The target is a SUKH-4 family immunity protein from Actinomycetes, or possibly one domain of it.

Target sequence: MNSYSLVLGSGAVWMVRGYDDGGGEQGYELVNSSVLGLQRVLAVWEEFVRSGWSDEDDGYEEYVEGVVGRARDGDPEAFGDEEAWWARHFEEVELGVLVPEGA

Starting minibinder sequence: NKSKKRTYKKVYKIKFKLMSIIVEIVSDGVINLKVDVDEKNKATGMIIIFKLMIAFAKFVQGDISEEELLLEIVKILEELGGGNVFVIEQN

Folding the sequences together gives this model.
């Protein structure tokens, strides 16, 4: 089960990791620094998911690099390091592990 | 602090195909969204999850009414999920 929290005071979006099934420790991971940042990054993600690109297409890596750049511009704080939540999800796409469902 | 021990939450349960989403609106200004997601549609599932979160944020901040929220939930699920059966419950 995946859990996400939006803190209205800051607008920050967090992913809640861990579970409370008898003493598990919960962790928190920043997804987006603001609701606006979420909207901007999500628009890029949705465009990519619907793009129809395949990792077999010429220029796929350059296309994905451009997509990631635009997402980072949308919420730079959310892409603060390589281990950031969105950075890891875009990396899965870049490596072909998580492929868009498109045409 | 500990003198403010009354926390209220309003819960929405959204069921759509095999996906179950529980949204908790907590009186101290937090929206929690818990999701049981089908692995086959993870990328699209992320779009649904975050569009729902944005819609609930608008509702809690007074930008849209509850009626508008419920219509938006239906719109998101119809456009992205492709299914036509869903249940929205309030607790």
């Amino acid at each position: 089960m995946n859990s996400y929290s939006l803190v209205l005071g800051s607008g920050a979006v967090w992913m809640v990791r861990g579970y409370d099934d008898g003493g598990g420790e919960q962790g928190y991971e920043l997804v987006n620094s603001s609701v606006l940042g979420l909207q901007r990054v999500l628009a890029v993600w949705e465009e990519f998911v619907r793009s129809g690109w395949s990792d077999e297409d010429d220029g796929y890596e350059e296309y994905v690099e451009g997509v990631v750049g635009r997402a980072r511009d949308g919420d730079p704080e959310a892409f603060g390091d390589e281990e950031a939540w969105w950075a890891r999800h875009f990396e899965e796409v870049e490596l072909g592990v998580l492929v868009p469902e498109g045409a | 602090n500990k003198s403010k021990k009354r926390t209220y939450k309003k819960v929405y349960k959204i069921k759509f195909k095999l996906m179950s989403i529980i949204v908790e609106i907590v009186s101290d200004g937090v929206i929690n969204l818990k999701v049981d997601v089908d692995e086959k549609n993870k990328a699209t599932g992320m779009i649904i999850i975050f569009k729902l979160m944005i819609a609930f944020a608008k509702f809690v901040q007074g930008d849209i009414s509850e009626e508008e929220l419920l219509l938006e939930i239906v719109k998101i699920l119809e456009e992205l999920g492709g299914g036509n059966v869903f249940v929205i419950e309030q607790n």

Every structure and effect described here is a computed prediction, with no experiment to confirm it.

## Candidate 1: K42Q

The starting design is the first template. K42Q replaces a lysine in the binder's first helix that forms a salt bridge with target E92. Versus the template, it is predicted to bind about equally well. The glutamine rests against target E101, and binder A43 picks up target L98. The salt bridge appears dispensable, and the template stays.

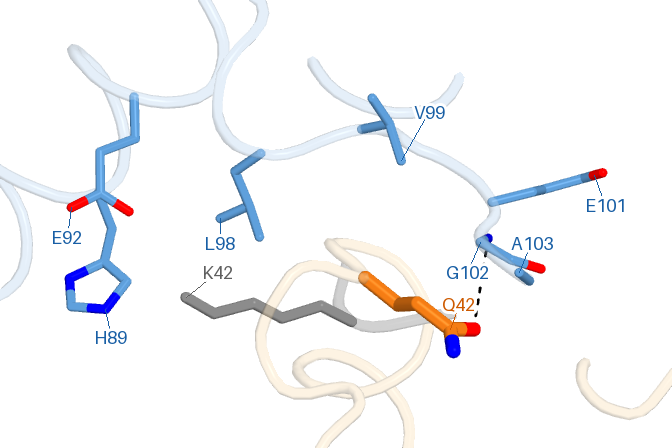
K42Q near target E92, L98 and E101, with the old side chain gray, the new one orange and target residues blue. In every panel, a dashed line is a polar contact in that particular model; the description keeps to bonds found in a majority of the models.

## Candidate 2: K51F

Binder K51, in the same helix, pairs with target E46 and here becomes phenylalanine. Predicted affinity roughly matches the template's. The ring lies against target L42 and E46, and binder A43 again reaches target L98. Nonpolar contact plausibly makes up for the lost charge pair, but K51 is retained.

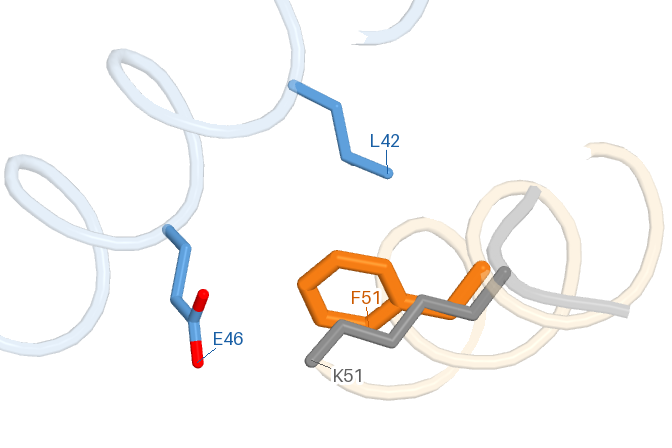
K51F with target L42 and E46.

## Candidate 3: V30T

V30T adds a hydroxyl in the binder's third strand, where the valine only grazes target S5 and L6. The modelled interface is likely as good as the template's. Threonine is just as peripheral, which may explain the tolerance, although some nearby contacts drop out, including the backbone hydrogen bond from binder G29 to target L8. The mutation is not kept.

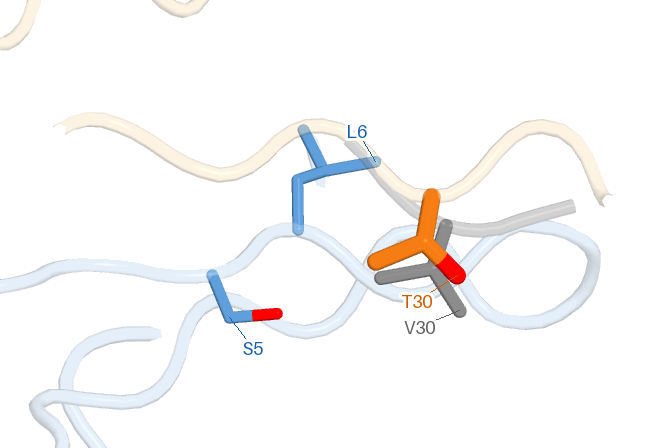
V30T beside target S5 and L6.

## Candidate 4: V30I and N32H

Both mutations fall in the third strand, where V30 skims target S5 and L6 and N32 hydrogen-bonds to target S5. Following the pair, predicted binding is enhanced, and this candidate becomes the template.

I30 remains marginal. H32 keeps the bond to target S5, adds bonds to S3 and the Y4 backbone, and sits against S3, V16 and Y19. Binder E24 also gains a hydrogen bond to target Y19. A ring that can both hydrogen-bond and cover surface seems suited to this mixed patch, though neither mutation is tested alone.

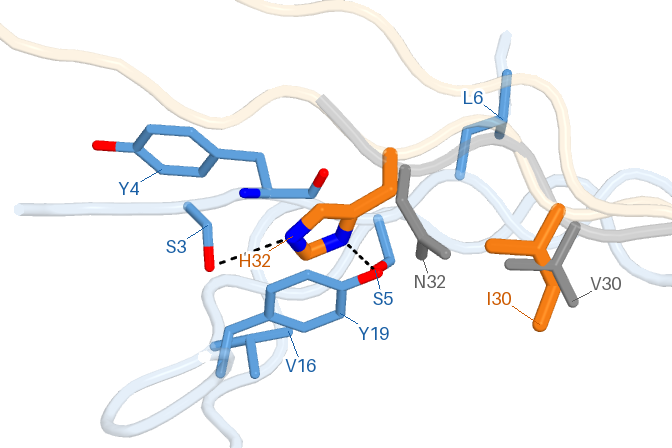
V30I and N32H with target S3, Y4, S5, L6, V16 and Y19.

## Candidate 5: L33K and M53N

L33K alters a third-strand residue whose backbone pairs with target Y4. M53N alters a first-helix residue nestled against target Y4, S5, L6 and V13. Versus the template, the pair is predicted to bind far worse and is dropped.

K33 keeps the backbone bond, but the short, polar N53 hardly reaches the target. Binder G29, K34 and V35 lose contacts too, while binder D36 gains target M1. Lost hydrophobic filling at 53 is a plausible cause, although the new charge at 33 may contribute.

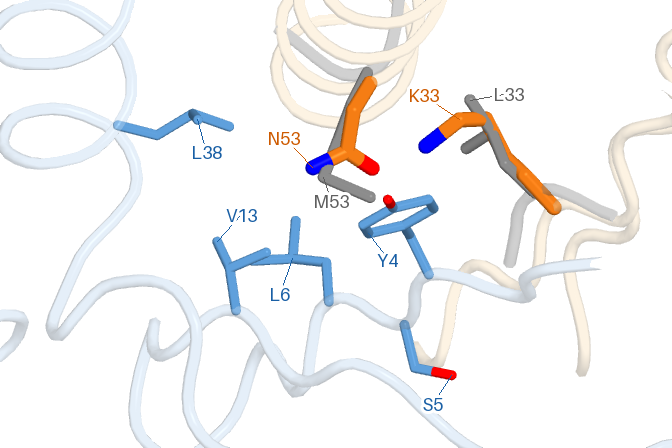
L33K and M53N with target Y4, S5, L6, V13 and L38.

## Candidate 6: I54V

I54V trims one carbon from a first-helix side chain that touches target L38 and Q39. Computed affinity is about level with the template's. Valine keeps Q39 and gives up L38, suggesting that this reach matters little. The template is unchanged.

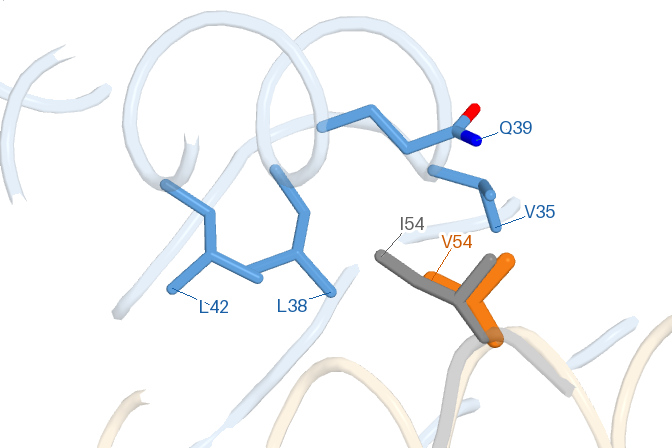
I54V near target L38, Q39 and L42.

## Candidate 7: E24R and I47F

E24R reverses the charge of a second-strand residue that hydrogen-bonds to target Y19. I47F enlarges a first-helix residue lying against target W45, E46 and V49. The modelled interface is likely much poorer than the template's, and neither mutation is carried forward.

R24 finds no lasting partner. F47 contacts target L42, W45 and E46 but loses V49, as does binder A43. The ring may fit this helix face badly, but its effect cannot be separated from the lost hydrogen bond.

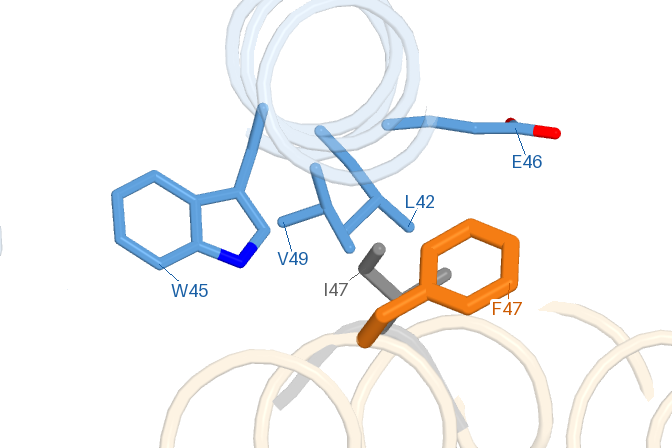
I47F with target L42, W45, E46 and V49.

## Candidate 8: I31N

Binder I31, in the third strand, bonds backbone to backbone with target L6 and sets its side chain against L6 and L8. Following I31N, predicted binding is greatly reduced, so the isoleucine stays.

Asparagine makes only glancing contact with those leucines. The backbone bonds to target L6 and L8 both disappear, and binder E24 and H32 lose target Y19. A hydrophobic side chain here probably holds this end of the strand pairing in place.

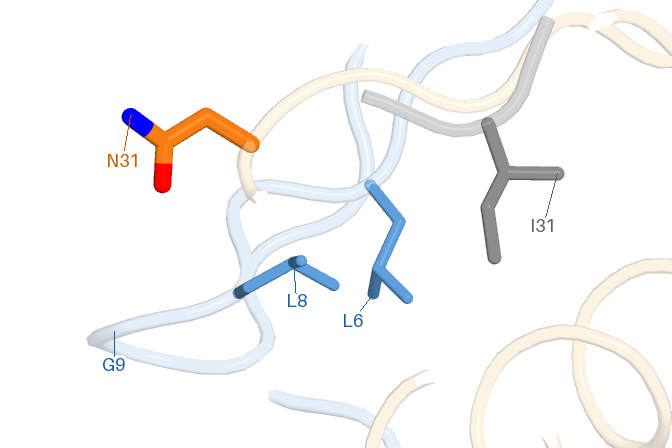
I31N near target L6, L8 and G9, with the old binder laid onto the new pose.

## Candidate 9: L33A and K42Q

L33A shortens the strand residue paired with target Y4, and K42Q replaces a helix lysine that in this template only brushes target H89 and E92. Versus the template, the pair is expected to bind about as well and is not adopted.

A33 preserves the backbone bond, Q42 stays peripheral, and nearby packing shows both gains and losses. Position 33 seems to contribute mainly through its main chain.

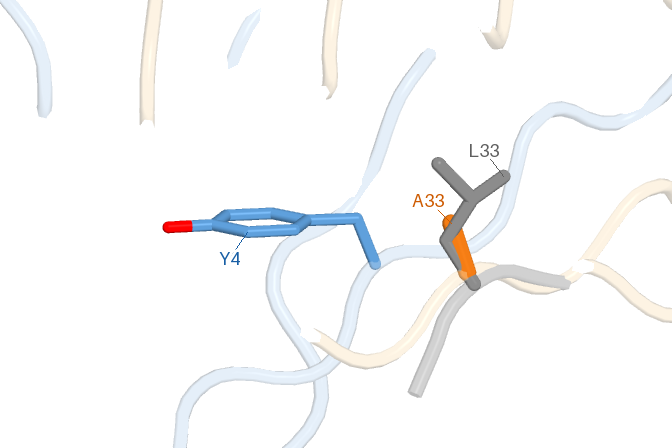
L33A beside target Y4.

## Candidate 10: A43V

Binder A43, in the first helix, hydrogen-bonds through its backbone to target W45 and touches V49 and L98. With A43V, predicted affinity is essentially unchanged. Valine contacts target W45, V49, L98 and P100, but the hydrogen bond is absent and binder I47 loses target V49. The changes may cancel, and alanine remains.

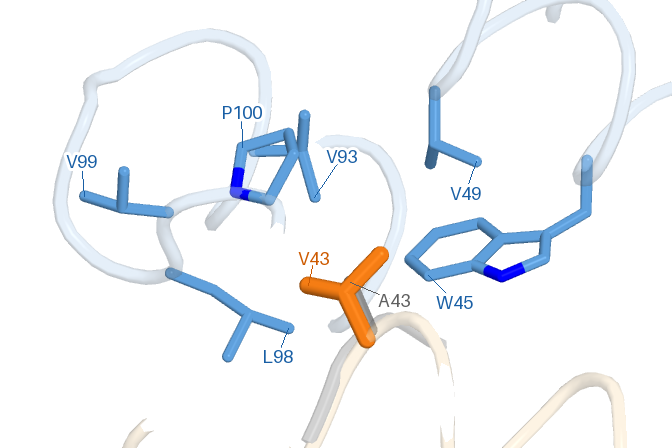
A43V among target W45, V49, L98 and P100.

## Candidate 11: I47N

I47N puts a polar amide where the binder's isoleucine covers target W45, E46 and V49. The modelled interface is likely poorer than the template's, and the mutation is discarded.

N47 retains only E46, and binder A43 loses target V49. Both replacements tried at 47 give up V49, which suggests that isoleucine's shape, as well as its nonpolar character, suits this surface.

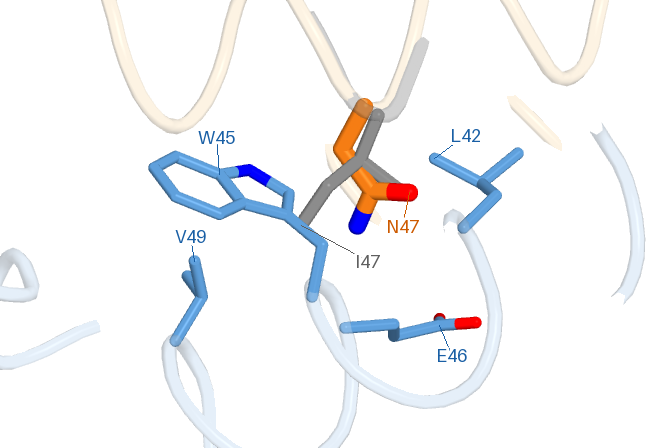
I47N with target L42, W45, E46 and V49.

## Candidate 12: N1S

N1S changes the binder's first residue, in a loop with no stable target contact. Following the mutation, predicted binding is enhanced, and this candidate becomes the template. Serine makes no stable contact either, so the contacts do not explain the gain.

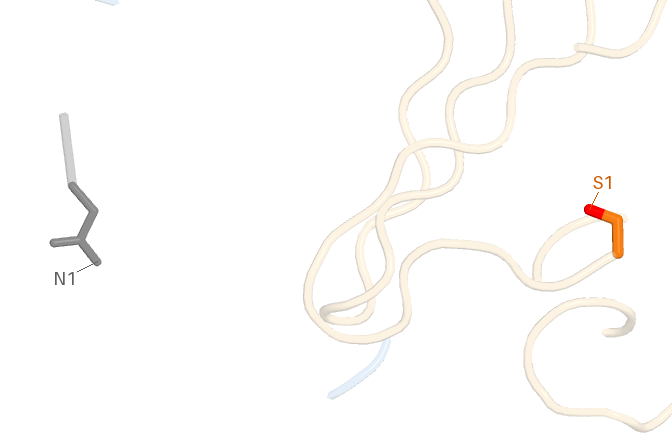
N1S, with the old binder laid onto the new pose and no target residue close enough to draw.

## Candidate 13: K4P

K4P puts proline in the same terminal loop, replacing a lysine that has no regular target partner. Versus the template, it is predicted to bind comparably. Proline also stays clear of the target, so its lack of charge and stiffer backbone probably matter little. The template stands.

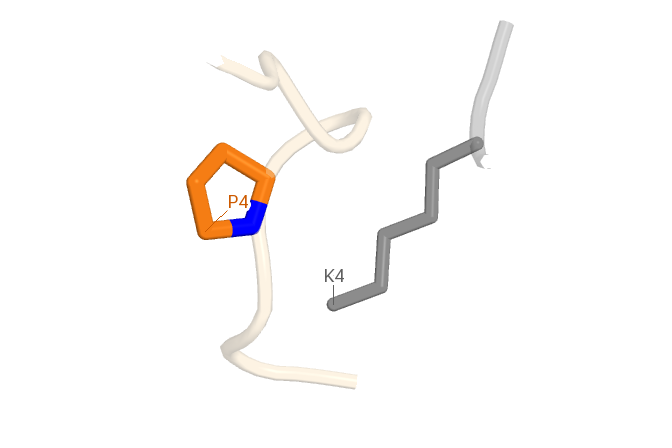
K4P, with the old binder laid onto the new pose and no target residue within drawing range.

## Candidate 14: V60A and L80N

V60A shrinks a first-helix residue touching target L8, and L80N changes a second-helix residue at the fringe of target E46 and R50. Computed affinity is close to the template's, and neither mutation is kept.

A60 still touches target L8, and N80 hydrogen-bonds to target R50. Contact with target L6 shifts from binder I31 to A57. Both sites appear tolerant, though opposing effects could be hidden in the pair.

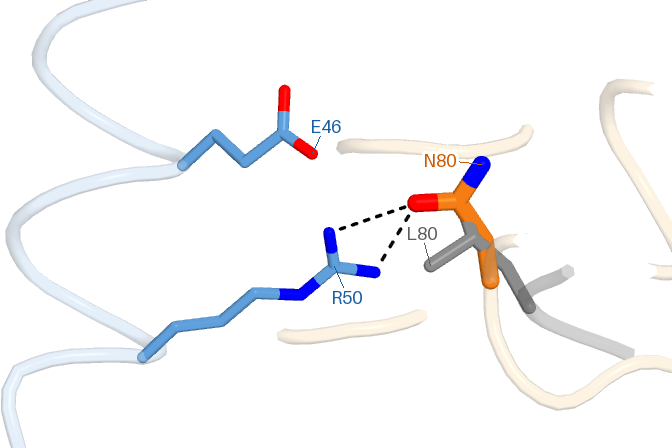
L80N with target E46 and R50.

## Candidate 15: E79D

E79D shortens a second-helix acid that forms a salt bridge with target R50 while lying near the like-charged target E46. The modelled interface is likely on a par with the template's. Aspartate preserves both the attraction and the repulsion, which probably explains the tie. E79 stays.

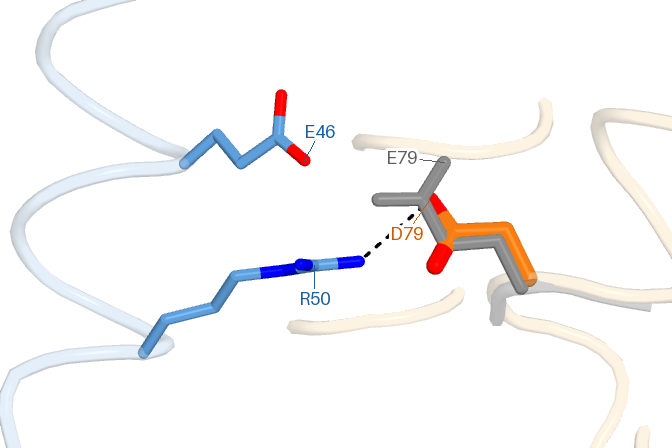
E79D near target E46 and R50.

## Candidate 16: F50K

Binder F50 projects from the first helix into a pocket of target Y4, V31, L38, L42, W85 and W86. Following F50K, predicted binding is sharply reduced, and the mutation is rejected.

Lysine loses target Y4 and V31, and binder K42, A43 and M46 each lose a contact. A flexible chain probably cannot fill the pocket as the ring does, and burying its charge among nonpolar residues should be costly.

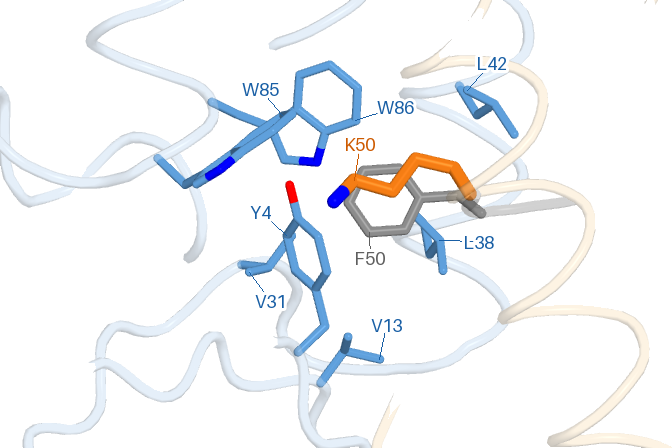
F50K among target Y4, V31, L38, L42, W85 and W86.

## Candidate 17: K51T

K51T replaces the binder lysine salt-bridged to target E46 with a short, branched residue. Versus the template, it is predicted to bind worse and is set aside.

Threonine loses E46 and only grazes target L42. Since phenylalanine is tolerated here on the starting template, the need seems to be enough reach to engage the target helix, by either charge pairing or packing.

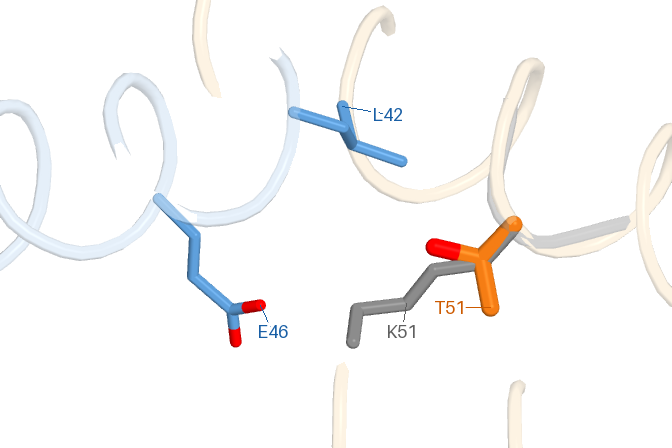
K51T with target L42 and E46.

## Candidate 18: A57S

A57S adds a hydroxyl to a first-helix residue lightly touching target L6 and L8. Predicted affinity stays near the template's. Serine makes similarly faint contacts, now including target V35, and is presumably small enough to disturb little. It is not carried forward.

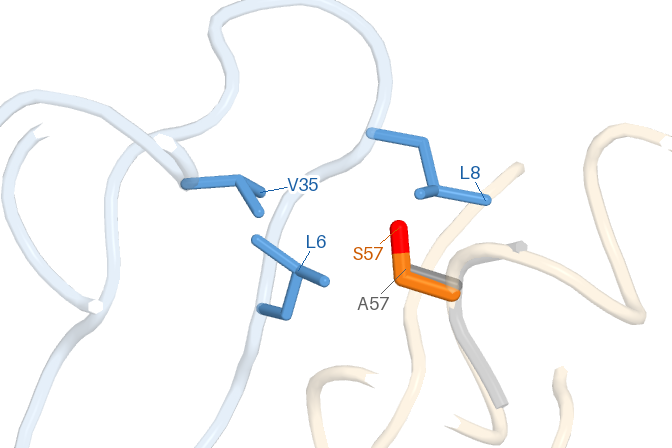
A57S near target L6, L8 and V35.

## The final design

The best design overall is candidate 12, carrying N1S, V30I and N32H. It is predicted to bind far better than the start, with a confidently modelled interface.

Final sequence: SKSKKRTYKKVYKIKFKLMSIIVEIVSDGIIHLKVDVDEKNKATGMIIIFKLMIAFAKFVQGDISEEELLLEIVKILEELGGGNVFVIEQN

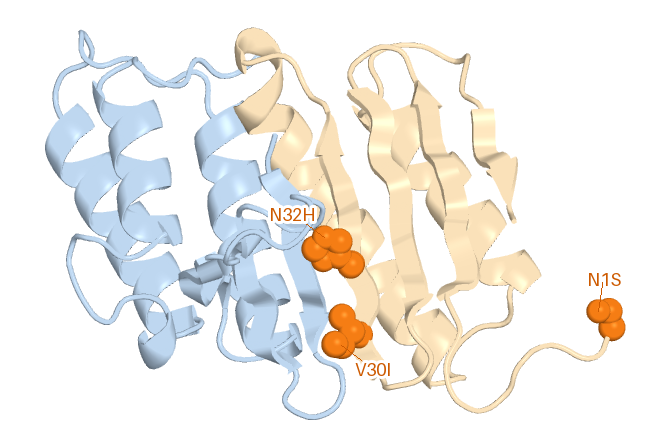
The final complex, with the target pale blue, the binder pale orange and side chains that differ from the start as orange spheres.

## What this target wants

The predictions favor a strand running along the target's N-terminus, with binder G29, I31, L33 and V35 backbone-bonded to target L8, L6, Y4 and N2. They favor a hydrophobic side chain at binder position 31 and, alongside I30, histidine at 32 to engage target S3, S5, V16 and Y19.

Beside that strand, they favor a helix with a nonpolar face: aromatic F50 in the pocket by target W85 and W86, I47 against target W45 and V49, and probably M53 against target L6 and V13. Binder M46 also lies against target W45, W85 and W86 but is untested. Position 51 seems to need a side chain long enough to reach target E46.

Binder positions 42, 43, 54, 57, 60, 79 and 80 tolerate the changes tried without predicted gain, and the benefit of N1S remains unexplained. The models argue against polar or charged residues at 31, 47 and 50, a short side chain at 51, and the pairs L33K with M53N and E24R with I47F.